The target is the tail terminator from Bacillales.

Target sequence: MLTQHITDALASRLNSSFPGILLISREDAVPIPEPPYFQTELELAEFEPISQRRYAARFRFRIFYKPAAGQPVAGIMDEMLESLTELEVEGRPCRAAAVAWERPEREGAAAEEEYFSAEYVIQVSSDSAESVPKMQTLQQGGGLK

Starting minibinder: NLEAKARAYAEELKKEAKAAIRKKFPGKDLLFQSYLARKKGKFYFVVEAQVVGSKEYDVVIYRFDDKDDQ

This is the structural model for those sequences.
Amino acid sequence: MLTQHITDALASRLNSSFPGILLISREDAVPIPEPPYFQTELELAEFEPISQRRYAARFRFRIFYKPAAGQPVAGIMDEMLESLTELEVEGRPCRAAAVAWERPEREGAAAEEEYFSAEYVIQVSSDSAESVPKMQTLQQGGGLK
Amino acid sequence: NLEAKARAYAEELKKEAKAAIRKKFPGKDLLFQSYLARKKGKFYFVVEAQVVGSKEYDVVIYRFDDKDDQ
């Protein structure tokens, strides 16, 4: 899978840095645990060609922290600023391109949950993209399928 | 814009893709991950699945056709 190495590296870093906090890193995982827990979400992947067979892939993750009742989030968010600046991807260091504690603000709408944002850039092979089992096209036209 | 349209359809596309993938791996436990992707100016919604305890996987990709968005 295109994302497996970086997703596993993020999970390993969170597990090692916060061993008492469970992590949900995939959809349809086992039932949601009682807090505290982390939930990661791959938000966006951007691919920029380096050569005919290689891409620079920028992965943007959101990490949501669900604290135990009565516990604040700020301590964990501050620790993530340091712990997520570098991952180990297949035995090699991968420095974050960006890390940030995001606190979205919405007027007149449901408040969005706070999260930690982390971006990483790795090189990936175009062979991974070519081995994708199938491709589907979304139809356009103001939301038509 | 394309990103907003992709997010509006994401749950429907995710459900469709998961159903299609589950049909290929009956009785298997699956770990899903979905995300938006940009490549060479084109925008995609990707649903990846890995079979638990295996190297088997599948991917469903939806490309947003920019014909209507131009």
């Amino acid at each position: 899978m295109l994302t497996q190495h970086i997703t596993d590296a993020l999970a390993s870093r969170l597990n090692s840095s916060f061993p008492g906090i469970l992590l949900i890193s995939r959809e349809d995982a086992v039932p949601i645990p009682e807090p505290p827990y982390f939930q990661t979400e791959l938000e966006l992947a951007e691919f920029e060609p380096i050569s005919q067979r290689r891409y620079a892939a920028r992965f943007r993750f959101r990490i949501f922290y669900k604290p135990a009742a009565g516990q604040p989030v700020a301590g964990i968010m501050d620790e993530m600023l340091e712990s997520l600046t570098e991952l180990e991807v297949e035995g090699r260091p991968c420095r974050a391109a960006a890390v940030a504690w995001e606190r979205p603000e919405r007027e007149g709408a449901a408040a969005e949950e706070e999260y930690f944002s982390a971006e990483y850039v790795i090189q990936v092979s175009s062979d991974s993209a070519e081995s994708v089992p199938k491709m589907q096209t979304l139809q356009q036209g103001g939301g038509l399928k | 814009n394309l990103e907003a349209k992709a997010r509006a359809y994401a749950e429907e596309l995710k459900k469709e893709a998961k159903a299609a993938i589950r049909k290929k791996f009956p009785g298997k436990d699956l770990l899903f991950q979905s995300y938006l992707a940009r490549k060479k100016g084109k925008f995609y919604f990707v649903v990846e699945a890995q079979v638990v305890g295996s190297k088997e996987y599948d991917v469903v990709i939806y490309r947003f056709d920019d014909k209507d968005d131009q």

Every structure and outcome here comes from computation, and none has been measured.

The first round makes the binder substitutions L13M and A37P, and computed binding drops sharply. A37, in the binder's first strand, only grazes target L44, A45 and F47, but its neighbours hydrogen-bond to the target's backbone. Proline may distort that pairing, though L13M in the helix could contribute. The variant cannot be placed reliably, and the starting sequence remains the working design.

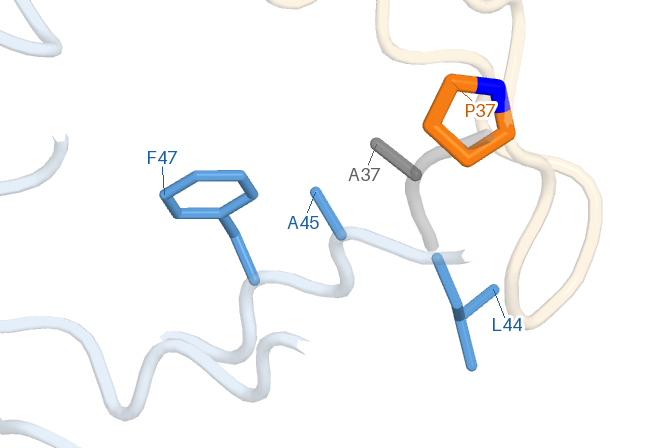
A37P beside target L44, A45 and F47, with the old side chain gray, the new one orange and target residues blue. Here and below, any dashes link polar atoms that lie close in one sampled model; the text follows the consensus of the predictions, so the two can differ.

Next, Y35I and A37M are predicted to impair binding. Isoleucine retains the tyrosine's contacts with target L42 and A45 but loses T3, while methionine reaches target F47 and V132. The binder shifts, and its Q33 loses a hydrogen bond to target T7. The new contacts apparently fail to cover the losses, and neither substitution stays.

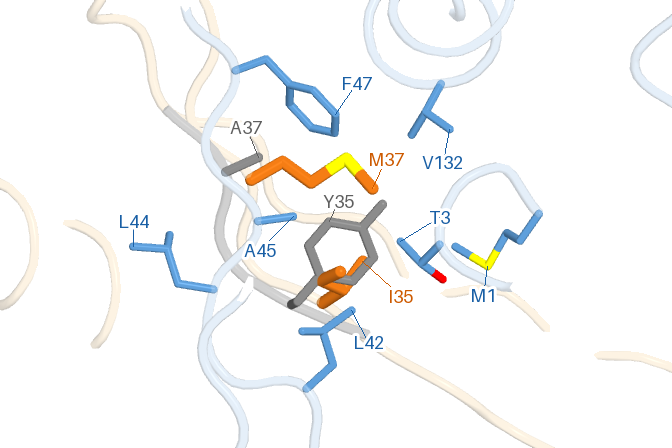
Y35I and A37M near target T3, L42, A45, F47 and V132.

With A8E, S34P and K39F, computed binding goes up. P34 rests against target E27, where serine made hydrogen bonds. F39 meets the same target residues as the lysine, F47 and Y55, and a ring may suit these aromatic neighbours better. E8 has no lasting contact. Elsewhere, binder L36 gains packing with target L44 and loses its backbone bond to E43. The credit cannot be divided, and all three enter the working design.

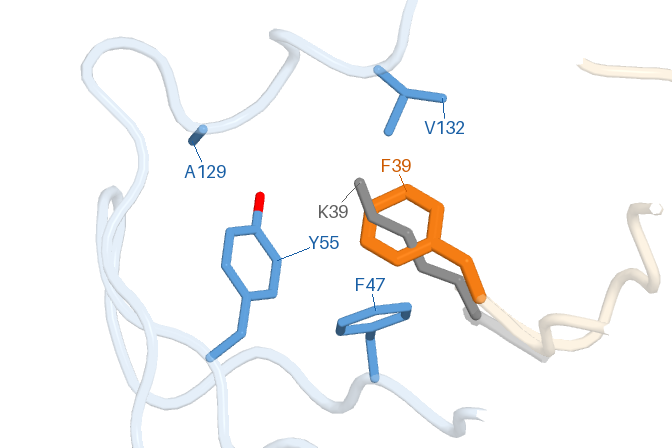
K39F with target F47, Y55, A129 and V132.

A20L, Y62F and R63P make the design more likely to bind, by the model. Y62 lay against target L138 and R63 brushed T137 and L138, yet none of the new side chains holds a steady contact. Instead the binder repositions, and its I61 forms a backbone hydrogen bond with target Q139. The benefit may therefore be indirect. All three are carried forward.

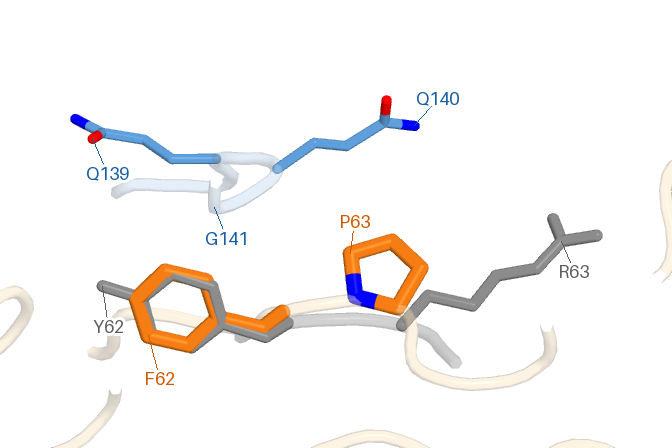
R63P and Y62F near target Q139, Q140 and G141, with the old binder laid onto the new pose.

Round five, K18H with L30H, is predicted to impair binding severely. K18 formed a salt bridge with target E27, which the shorter, mostly neutral histidine does not replace. Position 30 stays at the fringe of the interface. The binder also moves and loses the bond from its I61 to target Q139. The missing charge is a plausible cause, and the pair is dropped.

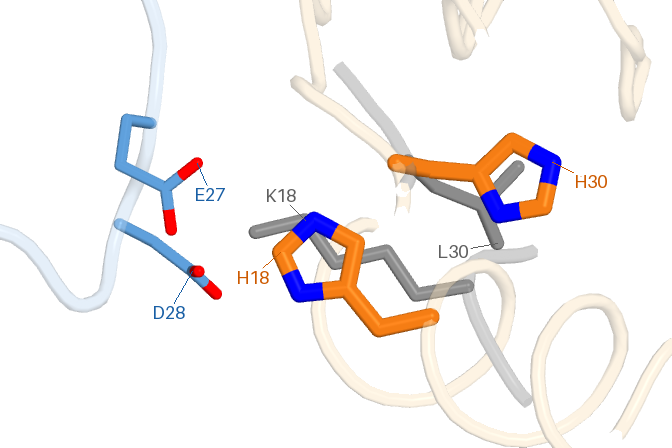
K18H and L30H beside target E27 and D28.

Computed binding falls steeply with K14S, Y35W and F39H. The model finds no dependable arrangement, so only the old contacts offer clues. Serine cannot reproduce K14's salt bridge to target E27. Tryptophan may be too bulky for Y35's place among target T3, L42, A45 and F47, and histidine is more polar than the F39 that lay on target F47, P49 and Y55. The working design stands.

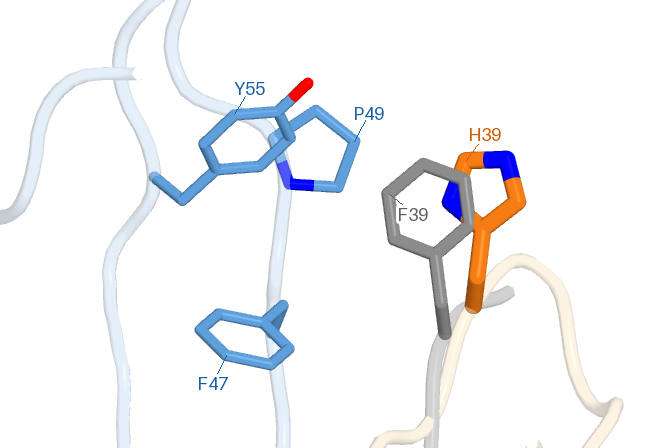
F39H with target F47, P49 and Y55, the variant overlaid on the earlier pose.

R38Y, Q50M and Y57W leave the design far less likely to bind, by the model. R38 bonded through its backbone to target A45 and F47 and formed a salt bridge with E46, a charge pairing tyrosine cannot offer. Q50 and Y57 both touched target M1, and tryptophan lacks the hydroxyl of Y57, which hydrogen-bonded to target D127. With no trustworthy complex to inspect, the blame is uncertain. All three are discarded.

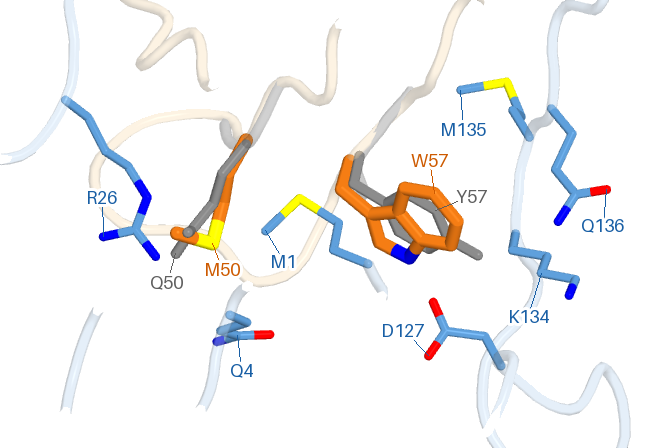
Y57W and Q50M near target M1, Q4 and D127, the variant overlaid on the earlier pose.

In round eight, E12A, L13V and Q50K send computed binding down. Positions 12 and 13 have no stable target contact before or after, and K50 still touches target M1. The binder shifts, however: its D29 and L30 engage target R26, while its F32 loses a backbone hydrogen bond to target E27. That exchange may be unfavorable, and the substitutions are left behind.

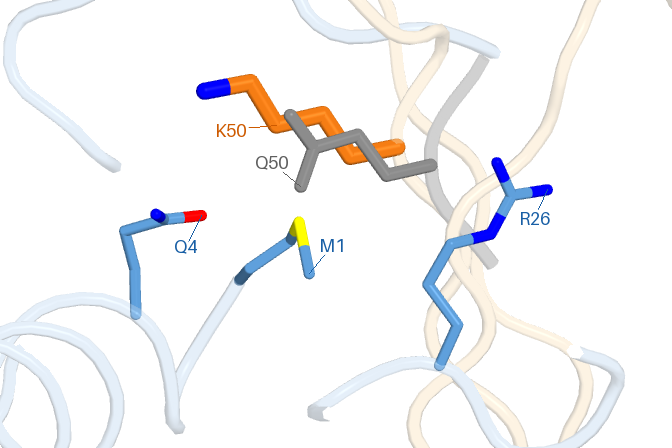
Q50K with target M1, Q4 and R26.

The combination of R7L, K24E and Q33I is predicted to impair binding greatly. Binder Q33 hydrogen-bonded to target T7 and lay against L42; isoleucine has no polar group and contacts target M1 instead. The backbone bond from binder F32 to target E27 disappears again. R7L removes a positive charge close to target R62, but any relief seems insufficient, and position 24 stays out of contact. None is kept.

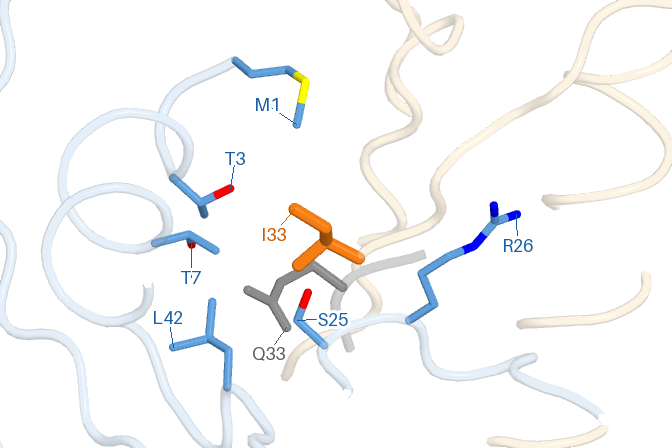
Q33I among target M1, T3, T7 and L42.

R7Q, K18E and R38D bring a large fall in computed binding. K18 and R38 formed salt bridges with target E27 and E46, respectively, so reversing their charges would set acid against acid. Repulsion is a reasonable inference, although no reliable placement emerges and the part played by R7Q is unknown. The working design is unchanged.

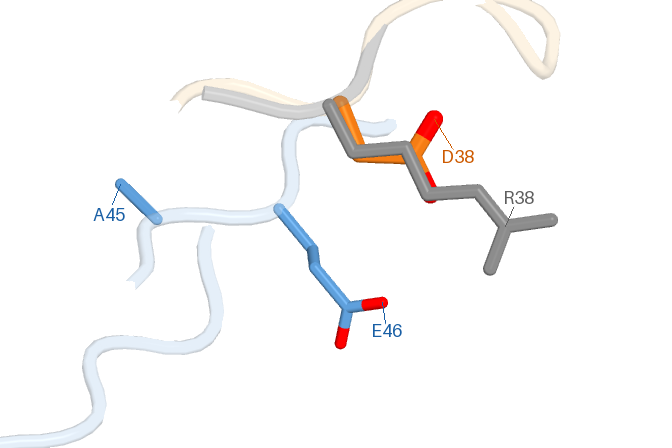
R38D beside target A45 and E46, the variant overlaid on the earlier pose.

After K14F and F64Y, the design is much less likely to bind, by the model. F64 had no persistent contact, whereas K14 both leaned on target E27 and paired with its charge. Phenylalanine cannot supply that pairing, making K14F the likelier culprit. As in the other round that replaced K14, the binder's position becomes uncertain, and the variant is set aside.

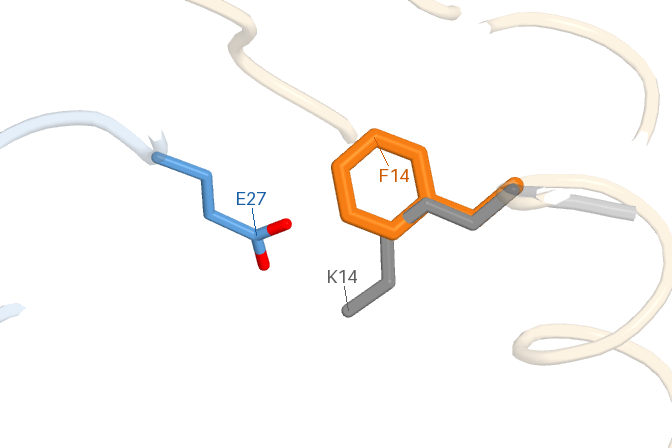
K14F next to target E27, the variant overlaid on the earlier pose.

Round twelve tries Q50W, D58E and I61N, and computed binding declines. W50 keeps contact with target M1, and position 58 remains uninvolved. N61 exchanges the backbone bond to target Q139 for packing on M135 and Q136 and a hydrogen bond to the Q136 backbone. The binder shifts, and its F32 loses the bond to target E27. Poorer backbone pairing may explain the result; nothing carries forward.

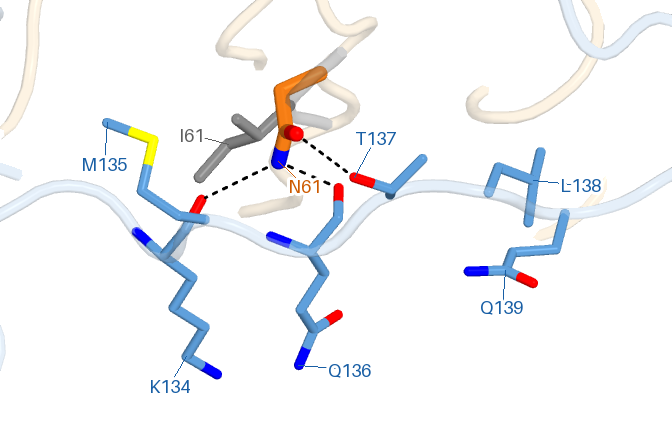
I61N along target residues K134 to Q139.

R7L and Q33I return without K24E and again are predicted to impair binding badly. I33 once more touches target M1 in place of T7 and L42, and binder F32 and I61 lose their backbone bonds to target E27 and Q139. K24E is thus unnecessary for the damage. The contacts point toward Q33I, but it has not been separated from R7L. Both are rejected.

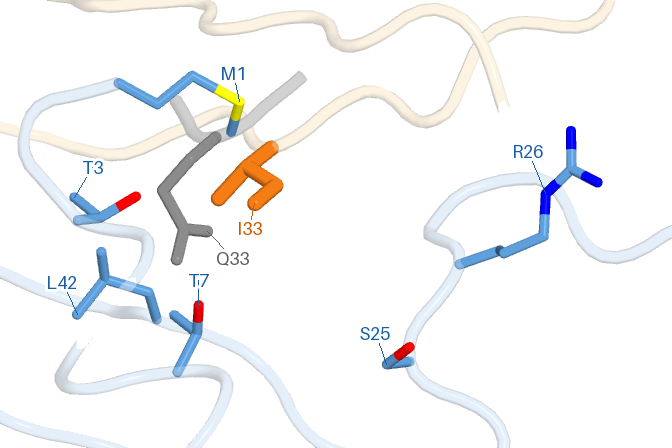
Q33I with target M1, T3, T7, R26 and L42.

E16L, Y35K and E56R lower computed binding drastically. Of the original residues, only Y35 held steady contacts, with target T3, L42, A45 and F47. A charged lysine probably fits this largely nonpolar patch poorly, though the model offers no credible complex to confirm it. The working design stays as it is.

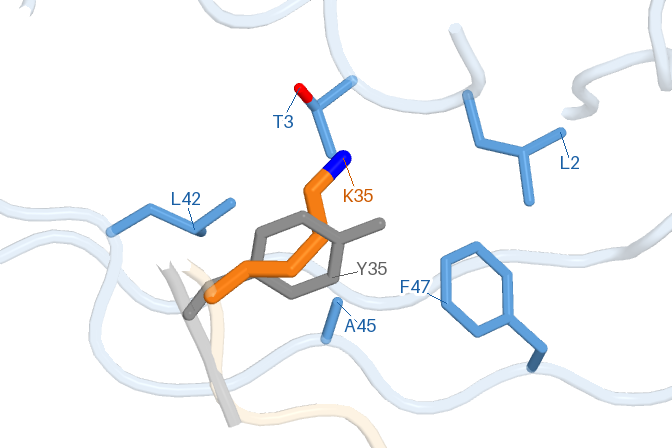
Y35K among target T3, L42, A45 and F47, the variant overlaid on the earlier pose.

N1S and K15E are predicted to improve binding. Neither position has a steady target contact before or after, so direct contacts do not explain the gain. Elsewhere, binder F43 now meets target L44, and binder R7 forms a salt bridge with target E43 while also nearing the like-charged target R60. Both substitutions join the working design.

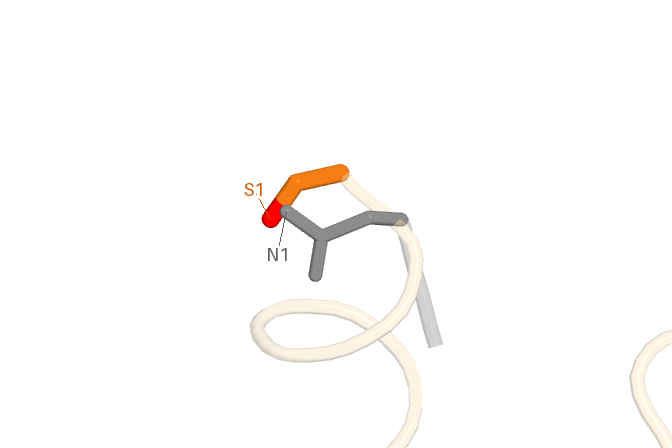
N1S, with no target residue close enough to draw.

With L31P and Y35F, computed binding goes down. L31 lay against target R26 and D28, while proline only skims D28. F35 keeps target T3, L42 and A45 but loses F47. The binder moves, gaining some contacts while its E48 and F62 lose packing with target T3 and L144, respectively. Thinner packing along the first strand may be responsible, and neither substitution is retained.

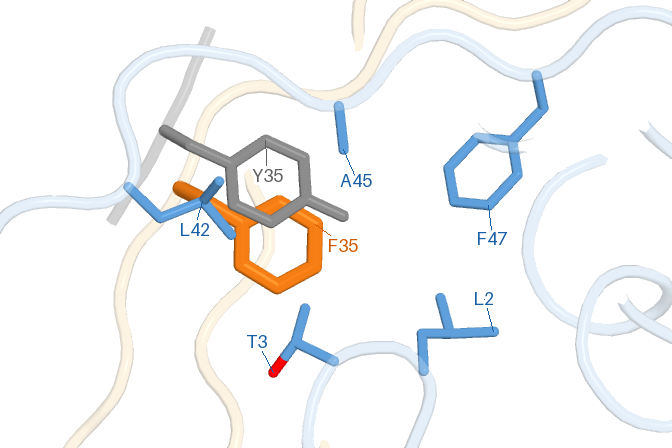
Y35F with target L2, T3, L42, A45 and F47.

The best design overall is the one from round fifteen, carrying N1S, A8E, K15E, A20L, S34P, K39F, Y62F and R63P. By the model, it is far more likely to bind than the start, and its interface is predicted with confidence.

Final sequence: SLEAKAREYAEELKEEAKALIRKKFPGKDLLFQPYLARFKGKFYFVVEAQVVGSKEYDVVIFPFDDKDDQ

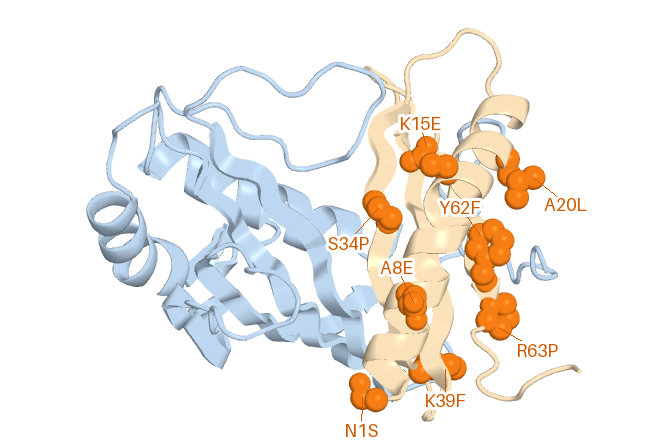
The final complex, with the target pale blue, the binder pale orange and side chains that differ from the start as orange spheres.

Against this target, the predictions favor a binder whose first strand pairs backbone to backbone, F32 with target E27 and L36 and R38 with the target strand at A45 and F47. They favor positive side chains at binder positions 14, 18 and 38, facing target E27 and E46. The preferred design also has a leucine at 31, a glutamine at 33 bonding to target T7, a tyrosine at 35 on the patch around target L42, and a phenylalanine at 39 against target F47 and Y55.

Substitutions always came in groups, so lessons about single positions are inferences. The predictions argue against removing or reversing those positive charges, replacing Y35, or shifting the binder so that F32 loses its backbone bond. Proline depends on location: it appears in favored variants at 34 and 63, and in disfavored ones at 31 and 37.